Q: The target is the HTH-type transcriptional regulator AcrR, from Actinomycetes.

Target sequence: MPRNRQQIPKAEREAALVDHAWELFATRGYKGTSLAEVGRAAGVAANAVRWYFPTKDDLFAAALDHYVTQVRERIEADEELAGDPQRELVALLLDMEPYRGLHREAYERIGDSEALAGTYGQIQEWLEGRLLAAITGELPADADVGLIADTAHVLFEGLLVSVRRLDRPTAEVVQLLTEALTAAAAARCGAGG

Starting antibody Fv, numbered sequentially along each chain: VH: QVQLVQSGAEVKKPGASVKVSCKASGYTIDNLVVHWVRQAPGQRLEWMGWIIIKSGYLKYSQKFQGRVTITRDTSASTAYMELSSLRSEDTAVYYCAGSFFLPRESYYFYYWGQGTLVTVSS VL: DIQMTQSPSTLSASVGDRVTITCRASQSDDFAVAWYQQKPGKAPKLLIYDASTLYSGVPSRFSGSGSGTEFTLTISSLQPDDFATYYCQQKEESKFTFGQGTKVEIK

Backbone model:
């Protein structure tokens, strides 16, 4: 690892660019936002923006990462959610719901951007970790935890990018998911037994 | 420091498949992007694709789409590259190489495996 | 798509010589050129990234410069350890492209 965000004295300027970028991406979408527009909002030229974020995808990934990190930190600090990993993951999914179209645009570009792939990978790891924490006590000792996490990954992806509006509360969908994964894990281990 | 250690040399017949492994170790492997790059004798380096071990997100080079499969085993911190329908032109040294998914850091190959020679002959 | 063309393909030089290798991209990109050294039977090794930044542990006799479509790698005083093949590399979106290489040989 050569770098993290704390290593460069110009981190304040990067943070300001990311804040302006998030506001524009969140209101205008990926296609409706340009590096030049972010530069104007931040009081810098487009070429200066490219010095920090060489591509729009790099800036987009940074803006998404910043937004989601702030939401996760808020959730982790919330005393009402403390010690309840299922409620924590539902809270993140609910906060991300208004931006489903933006998440879909990001997923269309994941194959072209390591930064976007990394950002959504970290989001998925956080969600999967909370799911596993919520159900670990219900799982057989020999349950395939990796397969459960992979299955949850697919379902969380669907929730993040679905074009179809669900007429169901997110908490209800997640509850069914946890029940289904627990039941399937028990059935698979019993069948092998 | 990240270290990449690859599986050993292989000899294959035309039409077979080969699967090369690349085990990653060291600090900060959670943000590691593993690339596959090959080099035929006397030829330039040729990028084949990448995968993020932790998430499984990947991209294939268009040239290899349909013949290459890149996978990973997160618990083993290992990436795999499988090339199918082998031809004599696929004889090459196959390298895994490491970058990071952070801005500007995803552009360069900081770490390299030792290479795996794959020989395709009748 | 970016095509990377190096010149020369082969370069004969003596210890102590100043060596310059040129890499030309078919399209302009100011940020994404790296240089690698490869010795026979060994994996490549990063020398220079971001056109001019020396990677950790690389001797200061190596330097990089350039912008737009033309980039250079310079070895200020060639050492016996420097006889190798050198590759430039650029990224466009998620596509990584290497030059054909420049072999530096003993004169």
């Amino acid at each position: 690892m050569p770098r993290n965000r704390q290593q460069i004295p110009k981190a304040e300027r990067e943070a300001a660019l990311v804040d302006h970028a998030w506001e524009l991406f969140a209101t205008r979408g990926y296609k409706g936002t340009s590096l030049a527009e972010v530069g104007r909002a931040a009081g810098v030229a487009a070429n200066a923006v490219r010095w920090y974020f060489p591509t729009k995808d790099d800036l987009f990934a940074a803006a998404l990462d910043h937004y989601v990190t702030q939401v996760r930190e808020r959730i982790e600090a919330d005393e009402e959610l403390a010690g309840d990993p299922q409620r924590e993951l539902v809270a993140l999914l609910l906060d991300m719901e208004p931006y489903r179209g933006l998440h879909r645009e990001a997923y269309e570009r994941i194959g072209d951007s390591e930064a976007l792939a990394g950002t959504y990978g970290q989001i998925q790891e956080w969600l999967e970790g909370r799911l596993l924490a919520a159900i670990t006590g219900e799982l057989p000792a020999d349950a395939d935890v990796g397969l459960i996490a992979d299955t949850a990954h697919v379902l969380f992806e669907g929730l993040l990018v679905s074009v179809r509006r669900l007429d169901r509360p997110t908490a209800e969908v997640v509850q069914l998911l946890t029940e289904a994964l627990t039941a399937a894990a028990a059935a698979r281990c019993g069948a092998g037994g | 420091q990240v270290q990449l250690v690859q599986s050993g040399a292989e000899v294959k017949k035309p039409g077979a498949s080969v699967k090369v492994s690349c085990k990653a170790s060291g600090y900060t492997i959670d943000n590691l992007v593993v690339h596959w790059v090959r080099q035929a004798p006397g030829q330039r380096l040729e990028w084949m694709g990448w995968i993020i071990i932790k998430s499984g997100y990947l991209k294939y080079s268009q040239k290899f789409q349909g013949r290459v499969t890149i996978t990973r085993d997160t618990s083993a911190s290992t990436a795999y590259m499988e090339l199918s329908s082998l031809r004599s032109e696929d004889t090459a040294v196959y390298y895994c190489a490491g970058s990071f998914f952070l801005p500007r850091e995803s552009y360069y190959f900081y770490y390299w495996g030792q290479g795996t020679l794959v020989t395709v002959s009748s | 798509d970016i095509q990377m063309t190096q010149s020369p393909s082969t370069l004969s030089a003596s210890v102590g010589d100043r060596v310059t290798i040129t890499c030309r991209a078919s399209q302009s990109d100011d940020f994404a050129v790296a240089w690698y050294q490869q010795k026979p039977g060994k994996a490549p090794k990063l020398l220079i990234y971001d056109a001019s930044t020396l990677y950790s542990g690389v001797p200061s006799r190596f330097s990089g410069s350039g912008s737009g479509t033309e980039f250079t790698l310079t070895i200020s005083s060639l050492q016996p350890d420097d006889f190798a093949t050198y590759y430039c590399q650029q990224k466009e979106e998620s596509k990584f492209t290497f030059g054909q290489g420049t072999k530096v040989e003993i004169k």

A: All structures and binding effects here are computed, and none is measured.

Q: What happens with H:S55W, H:F100Y and L:S94W together?

A: Predicted binding is greatly reduced, and the complex cannot be placed reliably. In the starting design, H:Ser55 in CDR-H2 grazes target Gly121, L:Ser94 in CDR-L3 rests on target Asp112, and H:Phe100 makes no lasting contact. Tryptophan may be too bulky for either serine site.

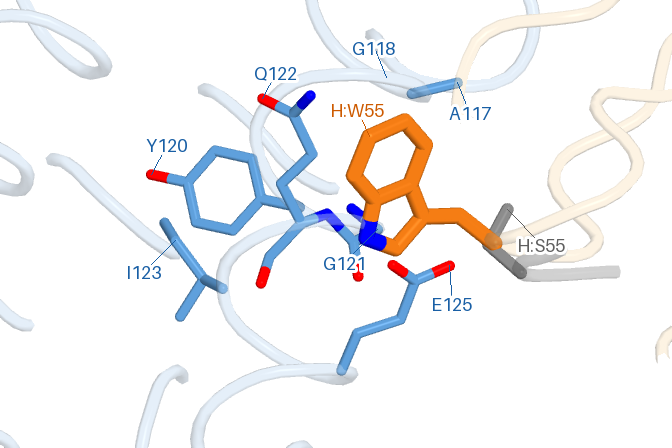
H:S55W overlaid on the earlier pose near target Gly121 and Glu125, with the old side chain gray, the new one orange and target residues blue. In every panel, a dashed line is a polar contact in that particular model; the discussion ignores those that don't recur across predictions.

Q: And H:I52V alone?

A: It ranks far worse, with no dependable pose. H:Ile52 in CDR-H2 packs against target Ala117, and the shorter valine may weaken that fit in this background.

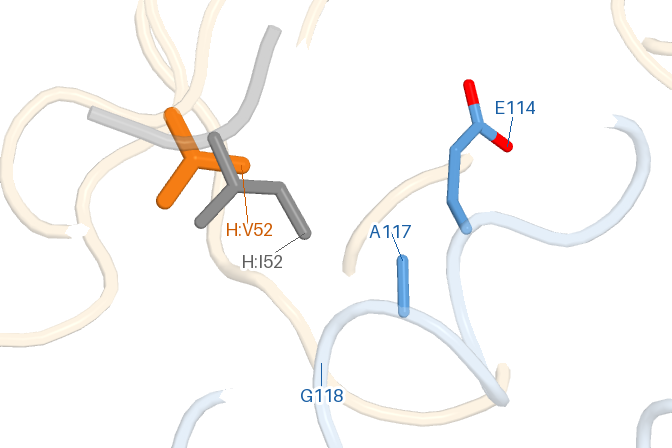
H:I52V beside target Glu114, Ala117 and Gly118.

Q: How do H:T28M, H:W50E and H:K59Y fare?

A: Computed binding goes down sharply, leaving the pose uncertain. H:Thr28 has no regular target partner, but in CDR-H2, H:Trp50 hydrogen-bonds to target Glu114 and covers Ala117, while H:Lys59 forms a salt bridge with Asp112. Adding an acid and removing a positive charge plausibly suits this acidic patch poorly.

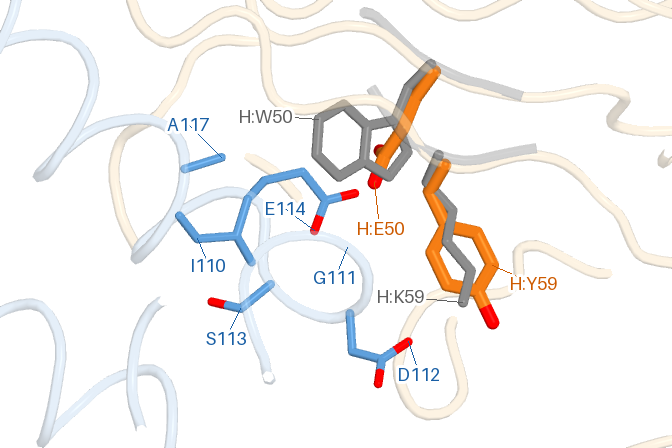
H:W50E and H:K59Y overlaid on the earlier pose near target Asp112 and Glu114.

Q: What about H:Y57E, H:F100Y, H:Y107V and L:S94E?

A: The set is predicted to be very harmful, and no credible pose emerges. H:Tyr57 in CDR-H2 lies against target Ile110, Ala117, Tyr120 and Gly121 and hydrogen-bonds to Glu157, while H:Tyr107 in CDR-H3 bonds to Asp58. Both rings go, and the new glutamates could be repelled by target Glu157 and Asp112.

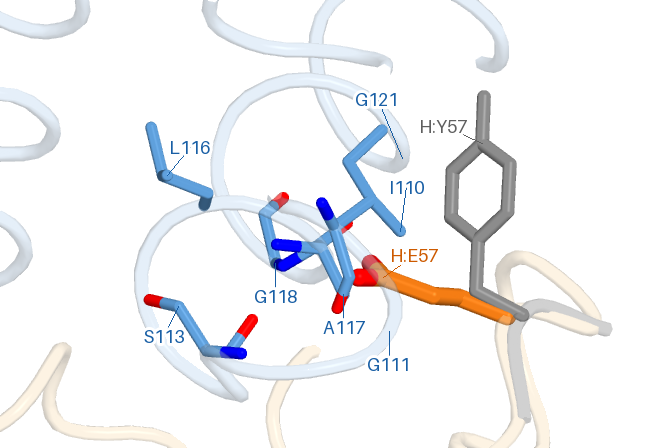
H:Y57E overlaid on the earlier pose near target Ile110, Ala117 and Gly121.

Q: Suppose the substitutions are H:I52Y, H:F101L and H:R104Q?

A: The modelled interface deteriorates badly, with no trustworthy placement. In CDR-H3, H:Phe101 originally packs on target Glu114, Gly118 and Gln122, and H:Arg104 bonds to the backbone of target Trp51. These contacts could suffer, or tyrosine could crowd target Ala117.

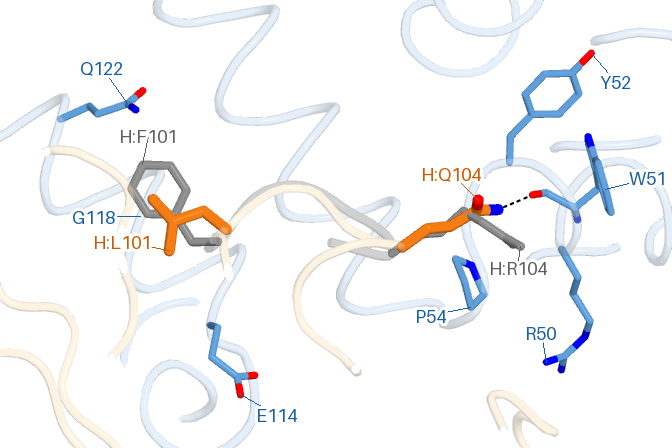
H:R104Q and H:F101L with target Trp51, Glu114, Gly118 and Gln122.

Q: What do H:S55I, H:F100L and L:K91R do?

A: They rank far worse, and the pose is unresolved. L:Lys91 in CDR-L3 pairs with target Glu114. Arginine keeps the charge, so its shape, added bulk near target Gly121 or altered loop support from H:Leu100 could be responsible.

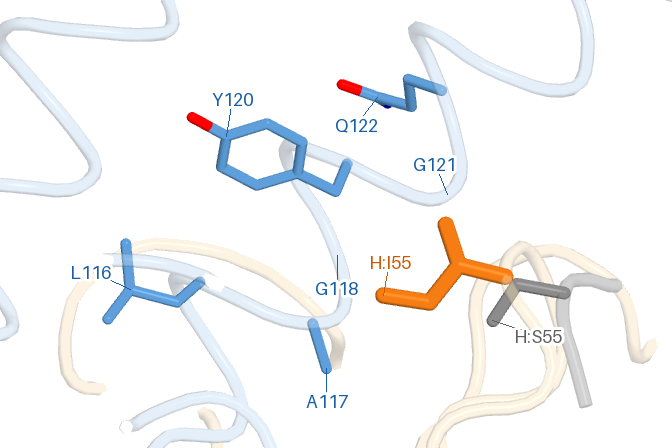
H:S55I overlaid on the earlier pose near target Gly118 and Gly121.

Q: What is the effect of H:N31R?

A: Predicted binding is improved, and this variant becomes the running best. Neither asparagine nor arginine at this CDR-H1 site touches the target consistently, so direct contact does not explain the gain. Elsewhere, hydrogen bonds appear from H:Lys59 to the target Gly111 backbone, L:Ser94 to the Asp112 backbone, and the L:Asp29 backbone to Arg50.

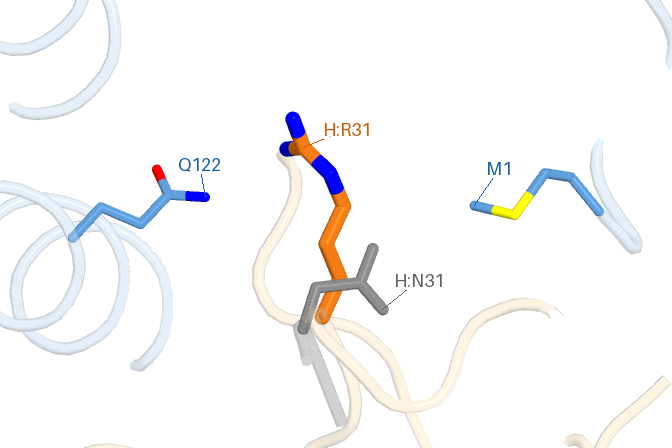
H:N31R with target Met1 and Gln122.

Q: On that background, what about H:S55T, H:Y107R and L:Y49L?

A: Computed binding goes down a long way. H:Thr55 packs on target Gly121, but H:Tyr57 loses Gly121 and Tyr120, suggesting competition for space. H:Arg107 still meets target Pro54 without the tyrosine's bond to Asp58. The framework residue L:Leu49 only brushes target Arg3, which gains a salt bridge with L:Asp50 but also sits near the like-charged H:Arg104.

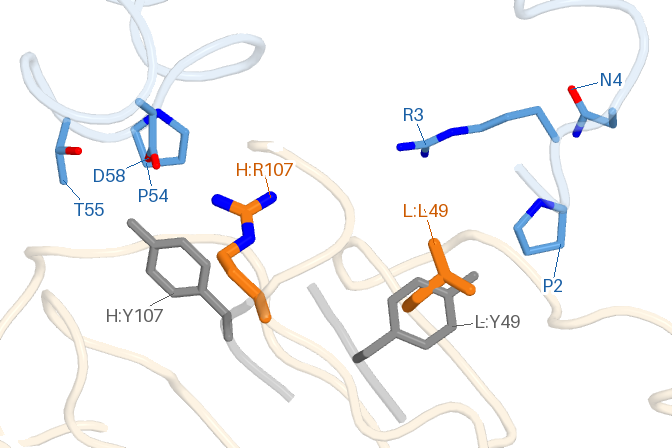
H:Y107R and L:Y49L with target Arg3, Pro54 and Asp58.

Q: How about H:W50K, H:E105Y and H:S106N?

A: These are predicted to be very harmful, with no reliable pose. H:Trp50 covers target Gly111, Glu114 and Ala117, H:Ser106 touches Glu114, and H:Glu105 has no lasting contact. Lysine matches the local charge but probably cannot replace a broad ring.

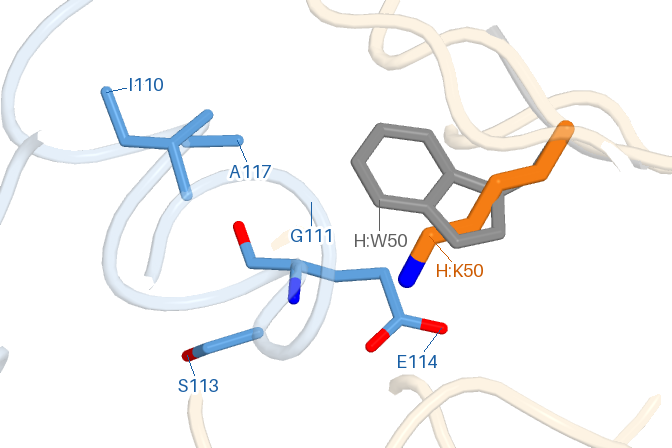
H:W50K overlaid on the earlier pose near target Gly111, Glu114 and Ala117.

Q: And H:F101Y by itself?

A: It ranks far worse. Tyrosine keeps the packing on target Glu114, Gly118 and Gln122 and adds a hydrogen bond to Gln122. However, H:Lys59 and L:Ser94 lose their bonds to the target backbone at Gly111 and Ser113. Accommodating the hydroxyl may disturb the fit in this background.

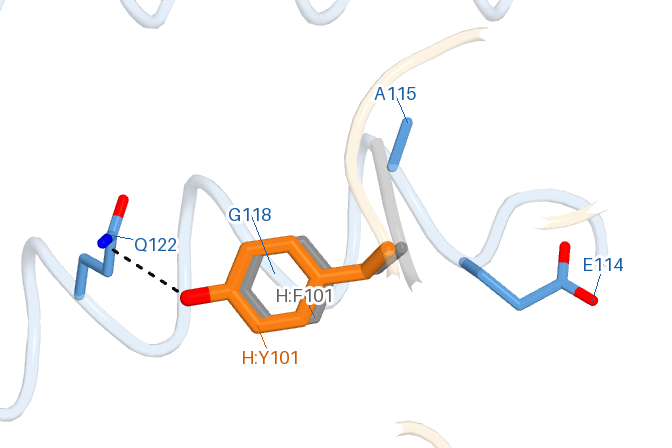
H:F101Y against target Glu114, Gly118 and Gln122.

Q: What comes of H:S55A, H:K59R and L:Y55N?

A: Predicted binding is heavily reduced, and the placement becomes uncertain. H:Ser55 scarcely meets the target and L:Tyr55 has no steady partner, whereas H:Lys59 engages both target Gly111 and Asp112. Arginine may not reproduce that geometry, though its effect is not isolated.

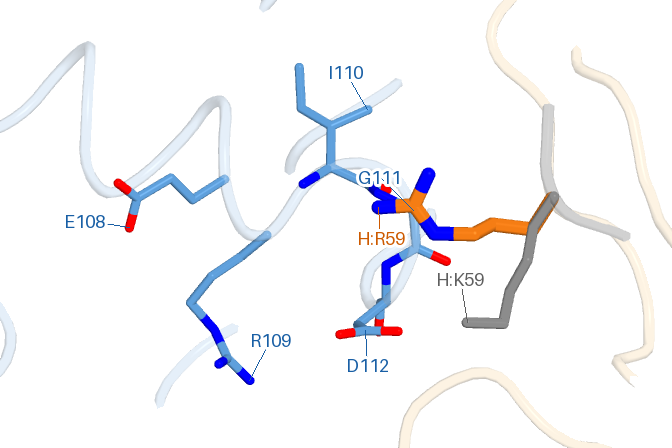
H:K59R overlaid on the earlier pose near target Gly111 and Asp112.

Q: What about H:W50N, H:I52M, L:D30Q and L:Y49D?

A: The modelled interface deteriorates severely. H:Asn50 bonds to target Glu114 but lacks the tryptophan's packing, and H:Met52 extends beyond Ala117 to Glu114 and Gly118. H:Val33 loses target Glu114 and H:Tyr57 loses Tyr120, while neither light-chain site contacts the target steadily. The new contacts apparently cannot make up for the lost packing.

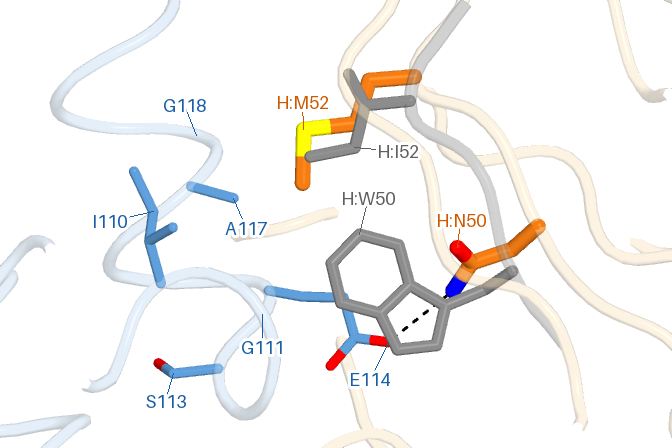
H:W50N and H:I52M with target Glu114, Ala117 and Gly118.

Q: How do H:S55G, H:P103I, L:S94G and L:F96Y turn out?

A: The modelled interface improves, and all four enter the running best. The H:Gly55 backbone bonds to target Glu125, and L:Gly94 trades the serine's contacts for a backbone-to-backbone bond with Asp112. Glycine may permit a closer approach. L:Tyr96 packs on and bonds to target Glu114, which phenylalanine only grazed, and H:Arg31 now pairs with Asp65. Against that, H:Ile103 gives up the proline's packing on target Phe53 and Asp58, and H:Lys54 loses its salt bridge with Glu125. The credit belongs to the set.

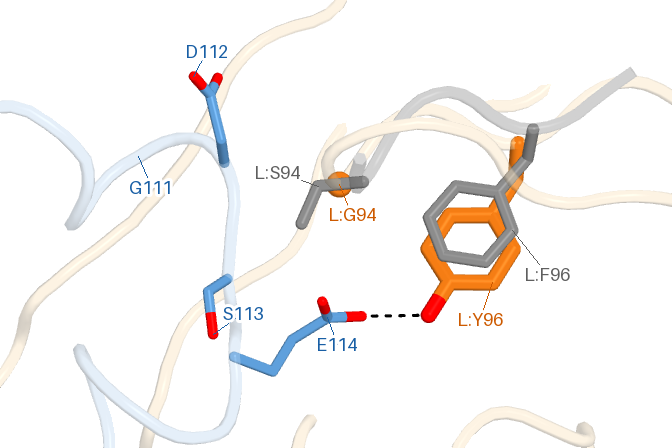
L:S94G and L:F96Y beside target Asp112, Ser113 and Glu114.

Q: From there, what do H:D30K, H:W50M, H:I52L and L:G94E give?

A: Computed binding goes down steeply, without a convincing pose. The H:Asp30 backbone bonds to target Gln122, while H:Trp50 and H:Ile52 together cover Ser113, Glu114, Ala117 and Gly118. Reshaping that cover may be costly, as may putting an acid where L:Gly94 meets target Asp112.

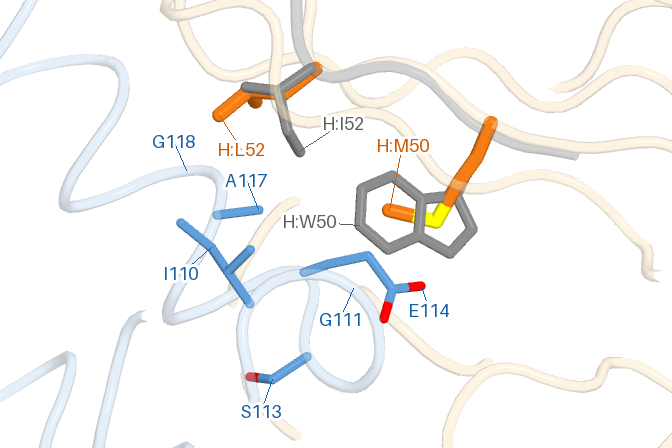
H:W50M and H:I52L overlaid on the earlier pose near target Glu114 and Ala117.

Q: And H:Y57T, H:L58F, H:F101M and H:R104Y?

A: The variant ranks far worse, and its pose shifts. H:Thr57 retains only target Ala117, losing the tyrosine's broad packing and its bonds to target Tyr107 and Glu157. H:Met101 drops target Ala115 and Gln122, and H:Phe58 loses a faint contact with Gly111. H:Tyr104 exchanges an unfavorable approach to target Lys10 for bonds to Glu14 and the Tyr52 backbone, seemingly too little compensation.

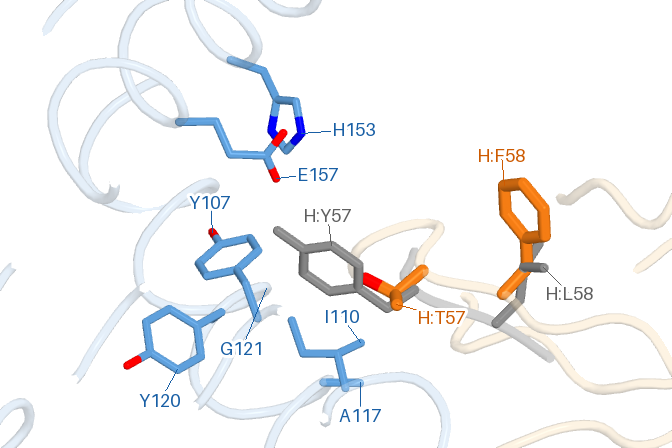
H:Y57T and H:L58F with target Tyr107, Ala117, Tyr120 and Glu157.

Q: What happens with H:I52V, H:F101Y and L:E93R?

A: Together they are predicted to be helpful, and the running best takes all three. In CDR-L3, L:Arg93 turns a like-charge encounter with target Asp112 into a salt bridge. H:Tyr101 bonds to target Gln122 and the Gly118 backbone, while H:Val52 keeps Ala117 and Gly118 but releases Glu114. H:Thr74 also gains a bond to target Glu125, and L:Asp30 a salt bridge with Arg50. Each heavy-chain substitution ranks far worse alone on an earlier background, so the charge reversal, their pairing or the intervening changes may make the difference.

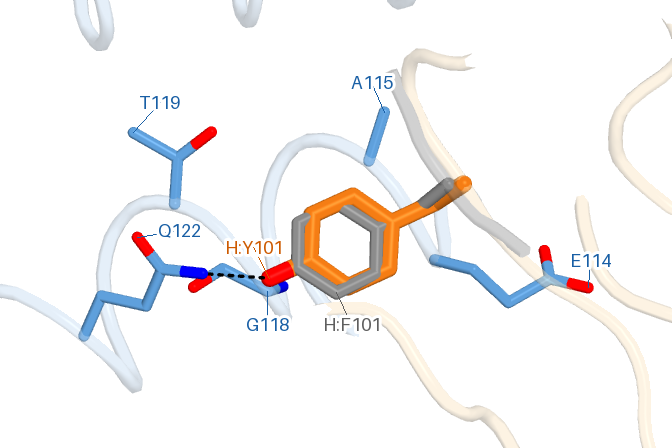
H:F101Y with target Ala115, Gly118 and Gln122.

Q: What about H:K54L, H:G55D and H:K59H?

A: Predicted binding is much reduced, and no pose is dependable. H:Lys54 and H:Gly55 both meet target Glu125, and H:Lys59 pairs with Asp112. Removing the lysines and adding aspartate probably creates a charge mismatch.

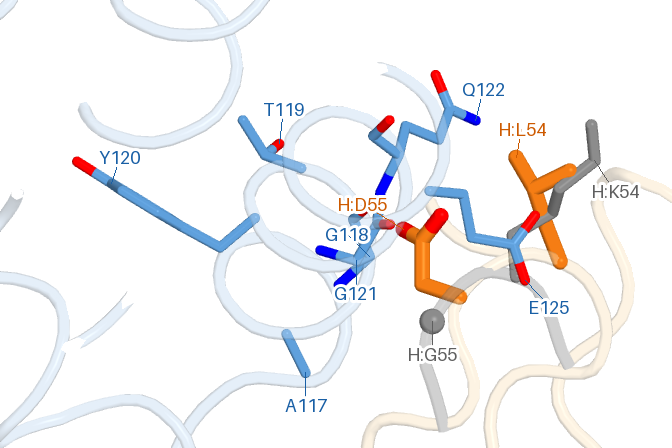
H:K54L and H:G55D overlaid on the earlier pose near target Gly121 and Glu125.

Q: Which design is best overall?

A: It carries H:N31R, H:I52V, H:S55G, H:F101Y, H:P103I, L:E93R, L:S94G and L:F96Y. It ranks far better than the start, and its interface is predicted with confidence.

Final sequences: VH: QVQLVQSGAEVKKPGASVKVSCKASGYTIDRLVVHWVRQAPGQRLEWMGWIVIKGGYLKYSQKFQGRVTITRDTSASTAYMELSSLRSEDTAVYYCAGSFYLIRESYYFYYWGQGTLVTVSS VL: DIQMTQSPSTLSASVGDRVTITCRASQSDDFAVAWYQQKPGKAPKLLIYDASTLYSGVPSRFSGSGSGTEFTLTISSLQPDDFATYYCQQKERGKYTFGQGTKVEIK

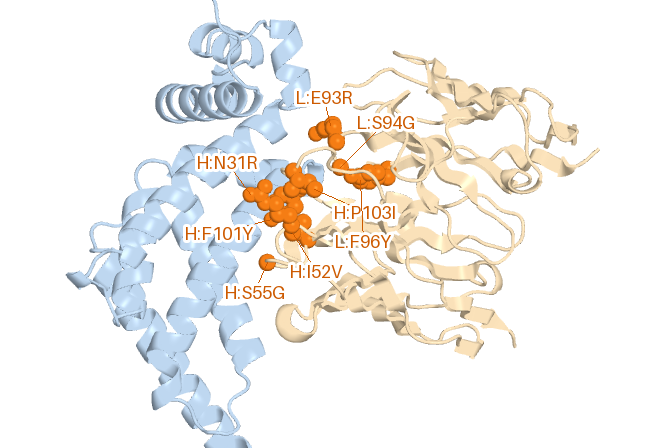
The final complex, with the target pale blue, the binder pale orange and side chains that differ from the start as orange spheres.

Q: What does this target want from a binder?

A: The predictions favor aromatic cover over the target's largely helical stretch from Ile110 to Gln122, supplied by H:Trp50, H:Tyr57 and a ring at H:101, with a compact hydrophobic residue at H:52. They favor positive charges facing its acids: H:Lys59 and L:Arg93 at Asp112, L:Lys91 at Glu114, H:Arg31 at Asp65 and the framework H:Arg72 at Glu125. Tyrosines at H:57, H:107 and L:96 add hydrogen bonds to target Glu157, Asp58 and Glu114 respectively, while glycines at H:55 and L:94 allow backbone contacts.

They disfavor losing those rings, adding bulk at the glycine sites and placing acids near target Asp112, Glu114 or Glu125, although this evidence comes mostly from combined substitutions. Even conservative changes at H:52 and H:101 are predicted to help or harm according to what accompanies them.